# Editing a nanobody against a putative antidote protein from Slackia

The target was a putative addiction module antidote protein from Slackia, or possibly one domain of it.

Target sequence: MRTKFTSWDIQEYLKTEEDIADYLNAAIEENDPEFLQVALGDIARARGMMELSRQTGLSREHLYRALSKDGNPRIKTVEKILDALGVEMVFRKKSPKGKSADSVM

Starting nanobody, numbered sequentially: DVQLQESGGGLVQAGGSLRLSCAASGSIPSLYVVGWWRQAPGKEREFVARIAGGTHIKLADSVKGRFTISIDSAENTLALQMNRLKPEDTAVYYCFAVRSPRYWGQGTQVTVSS

Predicted starting complex, target first:
């Protein structure tokens, strides 16, 4: 267990579908579309671009572009990637305004 | 259980600089995000900067070009270098870390006089 801030690369900690789902959910909860985009990229590189390409049917070049920091993948592309990663998107009703600002706190 | 403690706040004249540090105690699992928020009197907390996934930096538009976020490897702390400070930067600055759940520091006051 670490007791201090050190440099790290999240890819080394993304081993299971549970790890992947937890990281994606954290990105969603931050309400930060740039983070969600980069989180997908981190996960794809941890899985391996060649394997992900095979499973999704998308070229490796397409995946690299779509999952780059500045990428803007179509929703269908995101769905293919998530399916290959063994995770699914689920939706819930937004919480009433008030104490939901605690996502910051 | 993670406890975060900020330091480096204080009173500074406009145009000046401060460096905030955030130290952690307790067991720190691998983190998803570390960063800084601030809260001025009577306002909601405002995002300042974060490092996501260890490598992905984002800064609020209001501080781009003036603030830098980093991991200080010599001190093993999260740092916020704040340059060209303005009175509107006056706030309590909070360190935060996300793994699940989110952890917050207790805040450090930064006051920028004109």
């Amino acid at each position: 267990m670490r007791t201090k801030f050190t440099s790290w690369d999240i890819q080394e900690y993304l081993k299971t579908e549970e790890d992947i789902a937890d990281y994606l959910n954290a990105a969603i909860e931050e309400n930060d579309p740039e983070f969600l985009q980069v989180a997908l990229g981190d996960i794809a590189r941890a899985r391996g671009m060649m394997e992900l390409s095979r499973q999704t049917g998308l070229s490796r070049e397409h995946l690299y572009r779509a999952l780059s920091k500045d990428g803007n993948p179509r929703i269908k592309t995101v769905e293919k990637i998530l399916d290959a990663l063994g995770v699914e998107m689920v939706f819930r009703k937004k919480s009433p305004k008030g104490k939901s600002a605690d996502s910051v706190m | 259980d993670v406890q975060l403690q900020e330091s480096g706040g204080g009173l500074v004249q406009a145009g000046g600089s401060l460096r905030l540090s955030c130290a952690a105690s307790g067991s720190i699992p691998s983190l998803y995000v570390v960063g800084w928020w601030r809260q001025a009197p009577g306002k909601e907390r405002e995002f300042v900067a974060r490092i996501a996934g260890g490598t992905h930096i984002k800064l609020a538009d209001s501080v781009k070009g003036r603030f830098t976020i980093s991991i200080d490897s010599a001190e093993n702390t999260l740092a916020l270098q704040m340059n060209r400070l303005k009175p509107e930067d006056t706030a309590v600055y909070y360190c935060f870390a996300v793994r699940s759940p989110r952890y917050w520091g207790q805040g450090t006051q930064v006051t920028v006089s004109s």

All structures and binding outcomes here are computed predictions, not assay results.

## H56Y/V98R

When introduced into the starting binder, H56Y/V98R improved predicted binding. In CDR2, H56 had touched target V38 and hydrogen-bonded to target D42. The larger tyrosine lay against target D32, E34, F35 and V38 and hydrogen-bonded to D32. In CDR3, V98 had only grazed the target, whereas arginine rested on target A26 and formed a salt bridge with E29. Both edits plausibly suited this acidic, partly hydrophobic surface, and the mutant became the template for further edits.

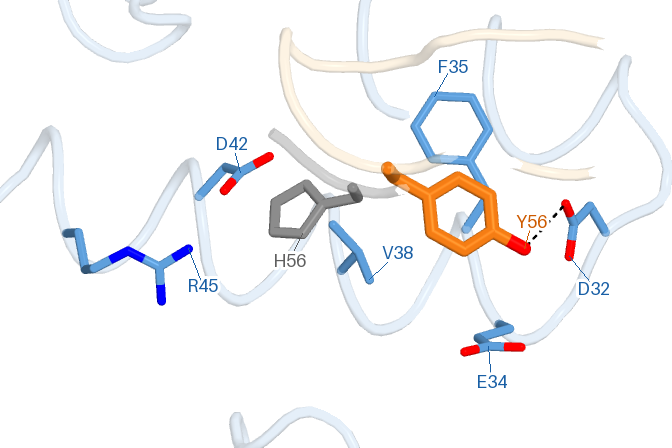
H56Y near target D32, E34, F35, V38 and D42, with the old side chain gray, the new one orange and target residues blue. In every panel, a dashed line is a polar contact in that particular model; the description keeps to bonds found in a majority of the models.

## Y32F/R98V

In this binder, Y32F/R98V did not appreciably alter predicted binding. Removing the hydroxyl from Y32 in CDR1 cost a hydrogen bond to the backbone of target D19, but the ring stayed against target I10, D22 and Y23. V98 gave up the bridge to target E29, while binder R99 gained one to target D22. The lost bonds were apparently dispensable or compensated. The template was unchanged.

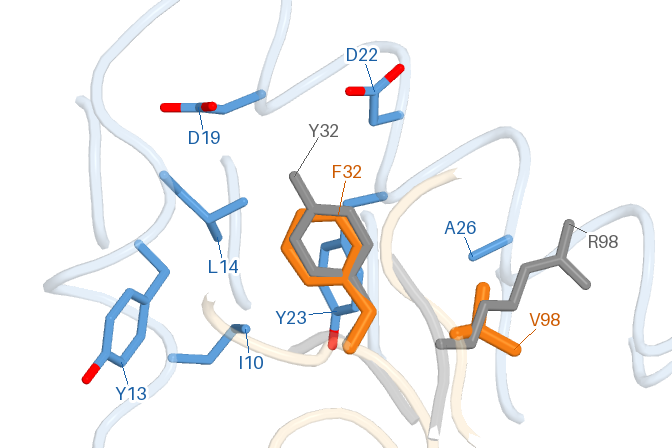
Y32F/R98V, with target I10, D19, D22, Y23 and A26.

## G53F/Y56G

Introducing G53F/Y56G sharply lowered predicted binding. G53 in CDR2 had sat close to target W8, I10, Y23 and D42, while phenylalanine contacted target S7 instead. Glycine at binder position 56 lost the tyrosine's hold on the target patch around F35. Crowding at the first site, emptying the second, or both could explain the loss.

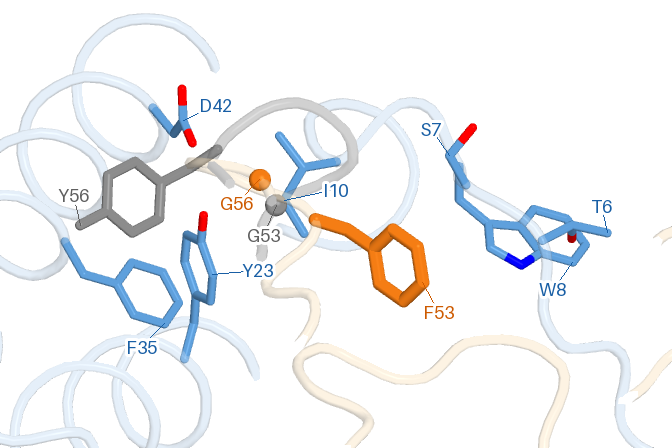
G53F/Y56G, with target S7, W8, I10, Y23, F35 and D42.

## L31M/V34I

With L31M/V34I, predicted binding got better. Locally, both CDR1 edits lost contacts: M31 lacked the backbone hydrogen bond that L31 had made to target W8, and I34 no longer held target F5 and W8 as V34 had. The binder shifted, however, so that its P29 met target W8 and its R98 bridged to target D22. The edited residues' own contacts did not explain the gain. This mutant became the template.

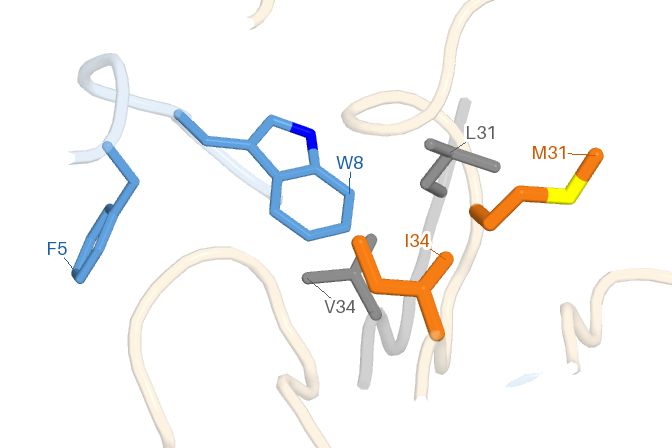
L31M/V34I, with target F5 and W8.

## A52L/Y56N

When introduced into the template, A52L/Y56N severely impaired predicted binding. In CDR2, leucine kept the alanine's contact with target F35 and also reached Y23. Asparagine retained only target V38 from the tyrosine's broad footprint, and the binder shifted. Added bulk at position 52 may have displaced the loop, while the small amide was probably a poor substitute for a ring.

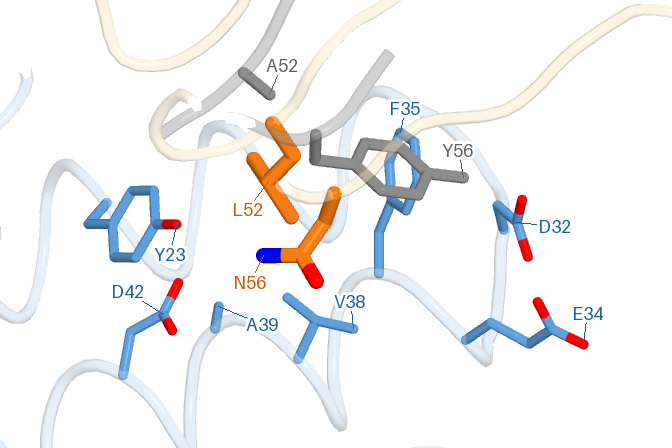
A52L/Y56N, with target Y23, D32, E34, F35 and V38.

## M31I/G54Y/R99Y

In this binder, M31I/G54Y/R99Y reduced predicted binding. I31 contacted target T3 and F5, where methionine had skimmed W8. Neither tyrosine found a real partner: Y54 in CDR2 only brushed target W8, as glycine had, and Y99 in CDR3 lost the arginine's faint contact with target D19 and D22. The binder moved, and its P29 left target W8. No single edit could be blamed.

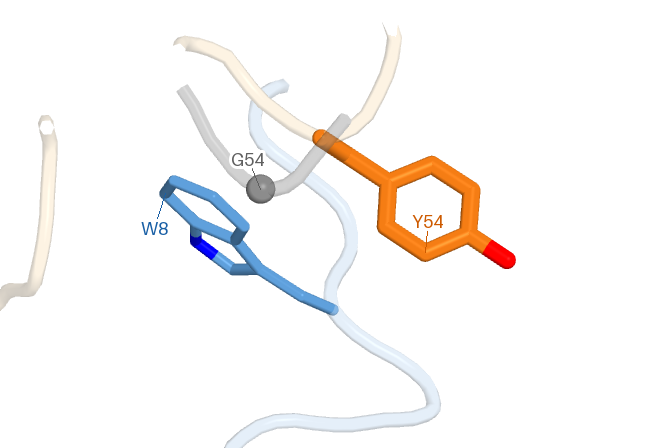
G54Y, with target W8.

## P29G/R99L

Introducing P29G/R99L lowered predicted binding. P29 in CDR1 had rested against target W8 and made a backbone hydrogen bond to it, whereas glycine kept only fleeting contacts. L99, like the arginine before it, hardly engaged the target. Exchanging rigid proline for flexible glycine may have loosened CDR1, where Y32 also lost its bond to target D19.

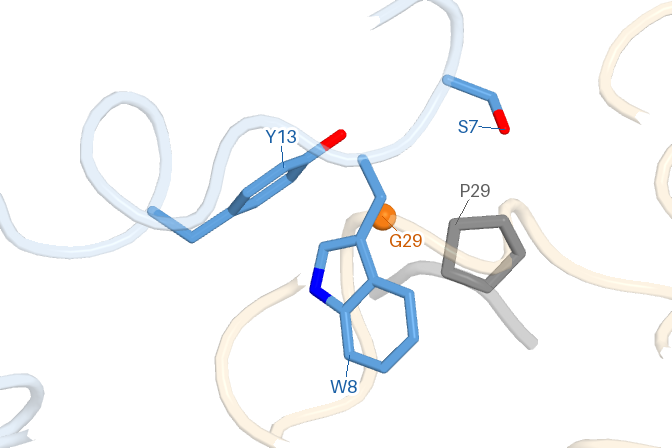
P29G, with target S7, W8 and Y13.

## Y32M/R102Q

With Y32M/R102Q, predicted binding got worse. Methionine stayed against target D22 and Y23 but lost the ring's contacts with I10 and A26, along with the hydrogen bond to D19. In CDR3, glutamine gave up the salt bridge between R102 and target E29. A flexible chain probably filled the site around target Y23 less well than a flat ring, though the lost charge could also have contributed.

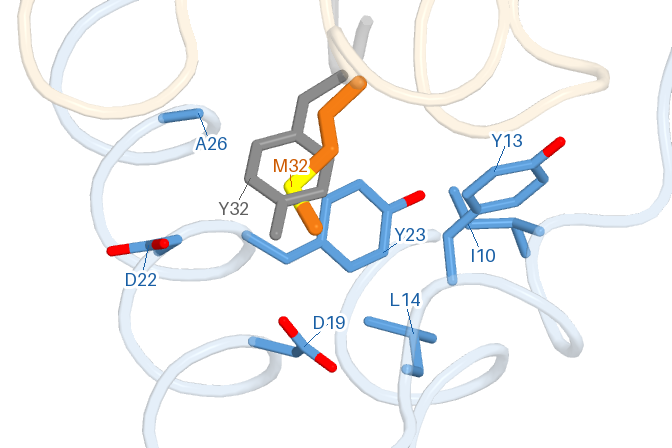
Y32M, with target I10, D19, D22, Y23 and A26.

## Y32D/S100A

When introduced into the template, Y32D/S100A impaired predicted binding. The binder's new aspartate still touched target Y23 and A26, but it lost I10 and placed a negative charge beside target D22. In CDR3, alanine only grazed D22, as serine had. The binder shifted, and charge repulsion together with the missing ring was the likeliest cause of the decline.

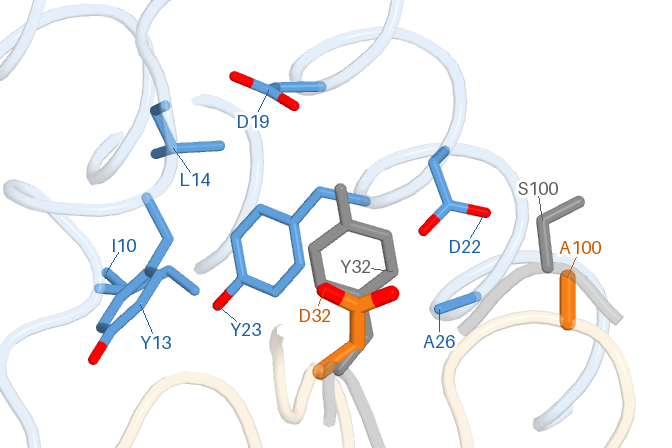
Y32D/S100A, with target I10, D19, D22, Y23 and A26.

## L59M/S100E/R102E

In this binder, L59M/S100E/R102E reduced predicted binding. Position 59 in CDR2 made no lasting target contact with either side chain. E100 lay loosely near target D22 and A26, and E102 lost the arginine's bridge to target E29. The binder also shifted. Making CDR3 more negative probably suited this acidic target helix poorly.

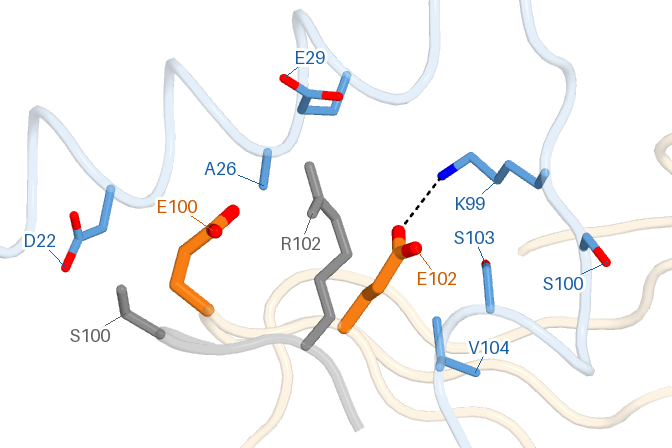
S100E/R102E, with target D22, A26, E29 and K99.

## T55V/Y56H/K58P

Introducing T55V/Y56H/K58P lowered predicted binding. Within CDR2, V55 gained a contact with target V38. H56 lost that contact but kept the tyrosine's others, including the hydrogen bond to target D32. P58, like the lysine, scarcely met the target. The binder shifted and CDR1 lost bonds to target W8 and D19, perhaps because proline or the smaller ring changed how CDR2 sat.

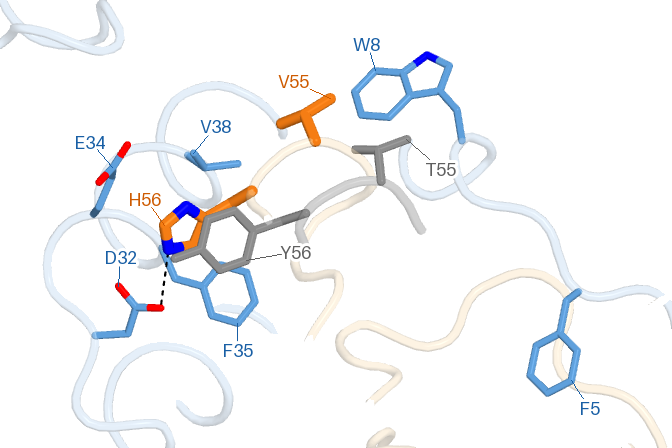
T55V/Y56H, with target W8, D32, E34, F35 and V38.

## S30K/Y32F/R99F

With S30K/Y32F/R99F, predicted binding got better. In CDR1, lysine kept the serine's contact with target Y13 and added salt bridges to D19 and D22. F32 preserved the tyrosine's packing without its hydrogen bond, and F99 only brushed target F5. The binder shifted, bringing framework L4, C22 and A24 back against target F5. Lysine's fit to the acidic pair was an appealing explanation, although it was never tested alone. This mutant became the template.

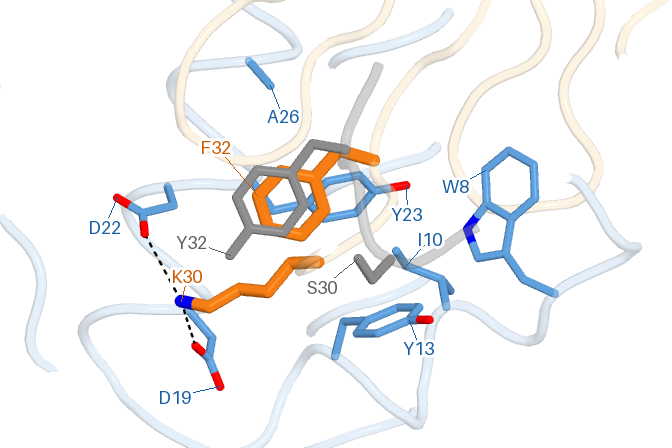
S30K/Y32F, with target I10, Y13, D19, D22, Y23 and A26.

## G53I/R102F

When introduced into the new template, G53I/R102F severely impaired predicted binding. Isoleucine reached target W8, Y13, L14 and Y23, making firmer contacts than glycine had, but the binder's framework L4 and C22 lost target F5. F102 gave up the bridge to target E29 and found no steady partner. As with G53F, a bulky side chain here may have disturbed the surrounding fit.

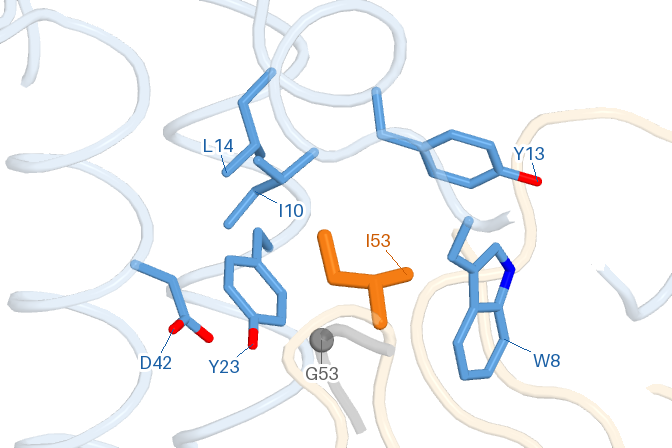
G53I, with target W8, I10, Y13, L14 and Y23.

## M31I/A52I

In this binder, M31I/A52I greatly reduced predicted binding. In the current template, M31 lay against target R2, F5, W8 and Y13, with a backbone hydrogen bond to W8. Isoleucine only skimmed target I10 and Y13. I52 added target V38 to the alanine's F35 contact, but binder V33 and R50 lost packing against target E30. Branched side chains may have fitted either site poorly.

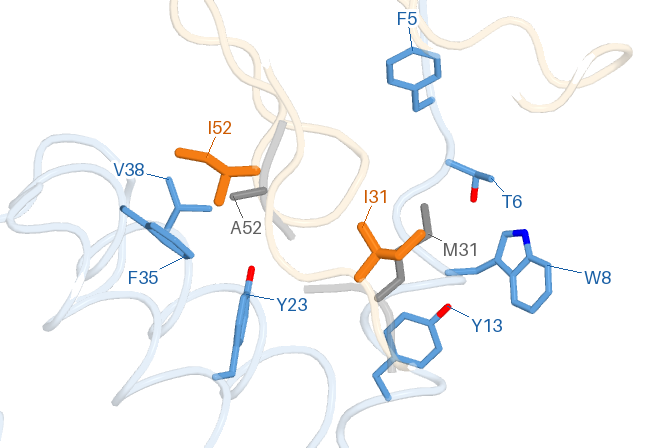
M31I/A52I, with target F5, W8, Y13, F35 and V38.

## K30S/F32L/Y56H

Introducing K30S/F32L/Y56H sharply lowered predicted binding. The modelled complex was too uncertain for new contacts to be assigned. The edits removed the lysine that had bridged target D19 and D22, the ring beside target Y23, and the tyrosine over target F35. Weakening these sites together may have left too little to anchor the binder.

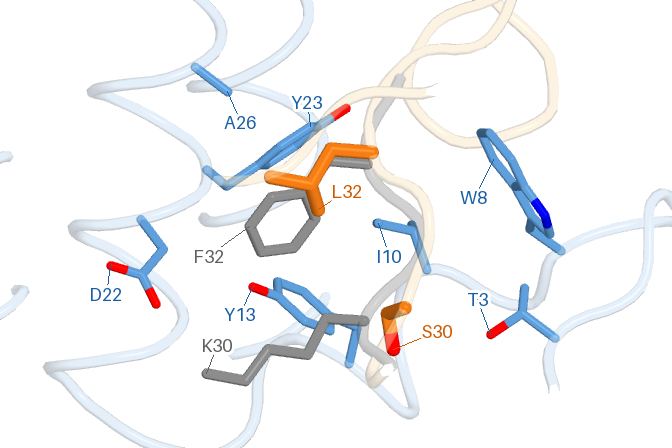
K30S/F32L, with target I10, Y13, D22, Y23 and A26.

## R50T/Y56F

With R50T/Y56F, predicted binding got much worse. R50 in CDR2 had formed salt bridges with target E30 and D32 and a hydrogen bond to the E30 backbone, while the short, neutral threonine hardly reached E30. F56 retained the tyrosine's packing but could not hydrogen-bond to target D32. Ring packing alone seemed insufficient once these polar bonds were gone.

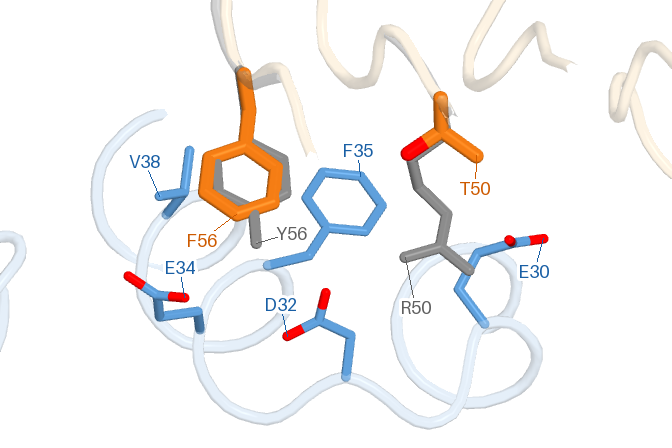
R50T/Y56F, with target E30, D32, E34, F35 and V38.

## M31F/F99R

When introduced into the template, M31F/F99R impaired predicted binding. Of the methionine's partners, F31 kept only target F5, and binder I28 lost its backbone hydrogen bond to target R2. R99 gained a salt bridge to target D19 that phenylalanine could not make. That gain apparently failed to offset a rigid ring's poorer fit at position 31.

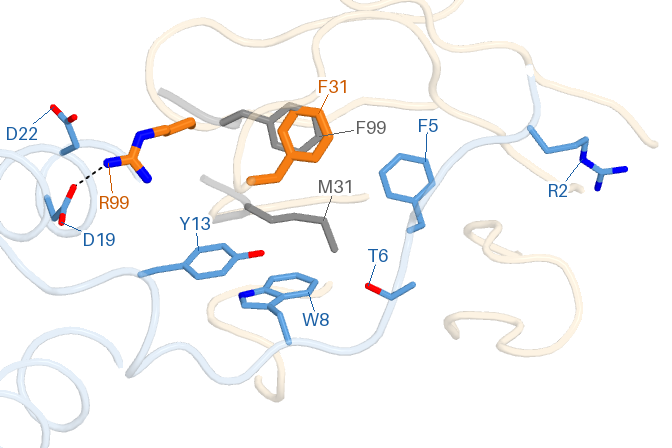
M31F/F99R, with target R2, F5, W8, Y13 and D19.

## I51S/R102H

In this binder, I51S/R102H left predicted binding essentially unaltered. Serine in CDR2 loosened the isoleucine's contact with target W8. Histidine lost the bridge to target E29 and lay against target S103, while binder R98 gained a bridge to target E30. Neither original side chain seemed essential, perhaps because R98 compensated. The template was kept.

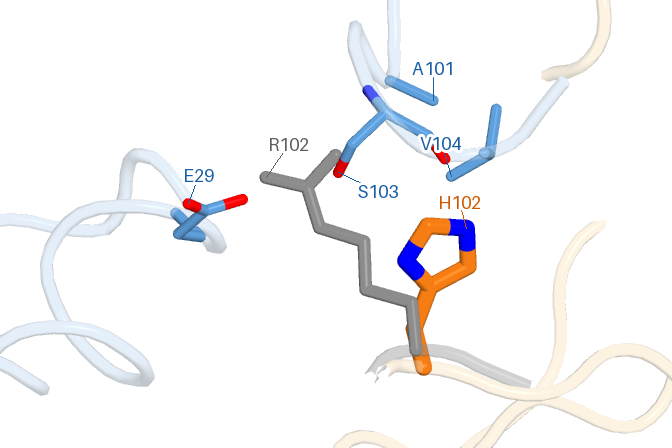
R102H, with target E29, A101, S103 and V104.

## P29T/M31F

Introducing P29T/M31F sharply lowered predicted binding. P29 had only grazed target Y13 in this template, whereas threonine contacted W8 and made a backbone hydrogen bond to it. F31 lost the methionine's extensive contacts, and the binder shifted, pulling framework L4, C22 and A24 off target F5. This again suggested that phenylalanine suited position 31 poorly, although losing proline may have added to the cost.

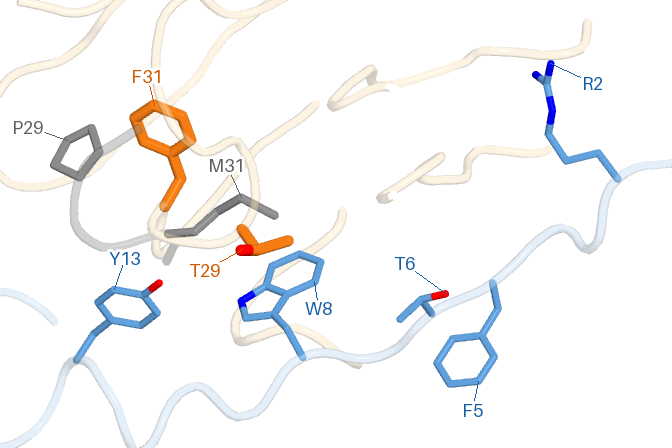
P29T/M31F, with target R2, F5, W8 and Y13.

## The final design

The best design was the template reached with S30K/Y32F/R99F, carrying S30K/L31M/Y32F/V34I/H56Y/V98R/R99F in total. Its predicted binding was far better than the starting nanobody's, and its interface was modelled with confidence.

Final sequence: DVQLQESGGGLVQAGGSLRLSCAASGSIPKMFVIGWWRQAPGKEREFVARIAGGTYIKLADSVKGRFTISIDSAENTLALQMNRLKPEDTAVYYCFARFSPRYWGQGTQVTVSS

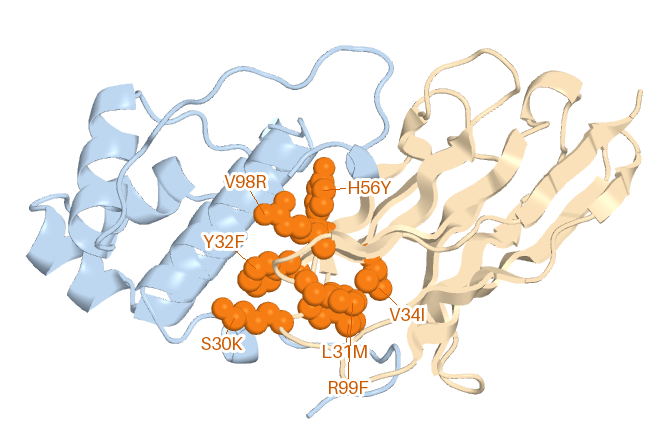
The final complex, with the target pale blue, the binder pale orange and side chains that differ from the start as orange spheres.

## What this target wants from a binder

The predictions favored a hydrophobic seat for the target's N-terminal segment. Binder L4, C22, A24, M31, I34 and L78 surrounded target F5, while I28, M31 and N76 made backbone hydrogen bonds along the segment. Flexible methionine appeared to suit position 31 better than isoleucine or phenylalanine.

Against the target's helices, they favored an aromatic ring at binder position 32, with the hydroxyl apparently optional, and tyrosine at 56, combining packing against target F35 with a hydrogen bond to D32. They also favored positive charges facing acidic residues: K30 at target D19 and D22, and R50 at target E30 and D32. Binder R98 and R102 both bridged to target E29, but each could be replaced in some combination without clear loss.

The changes to avoid were bulk at binder positions 52 and 53, loss of proline at 29, loss of the ring at 32, and negative charges facing the acidic helix. Because every mutant combined edits, these preferences remain inferences from predicted binding.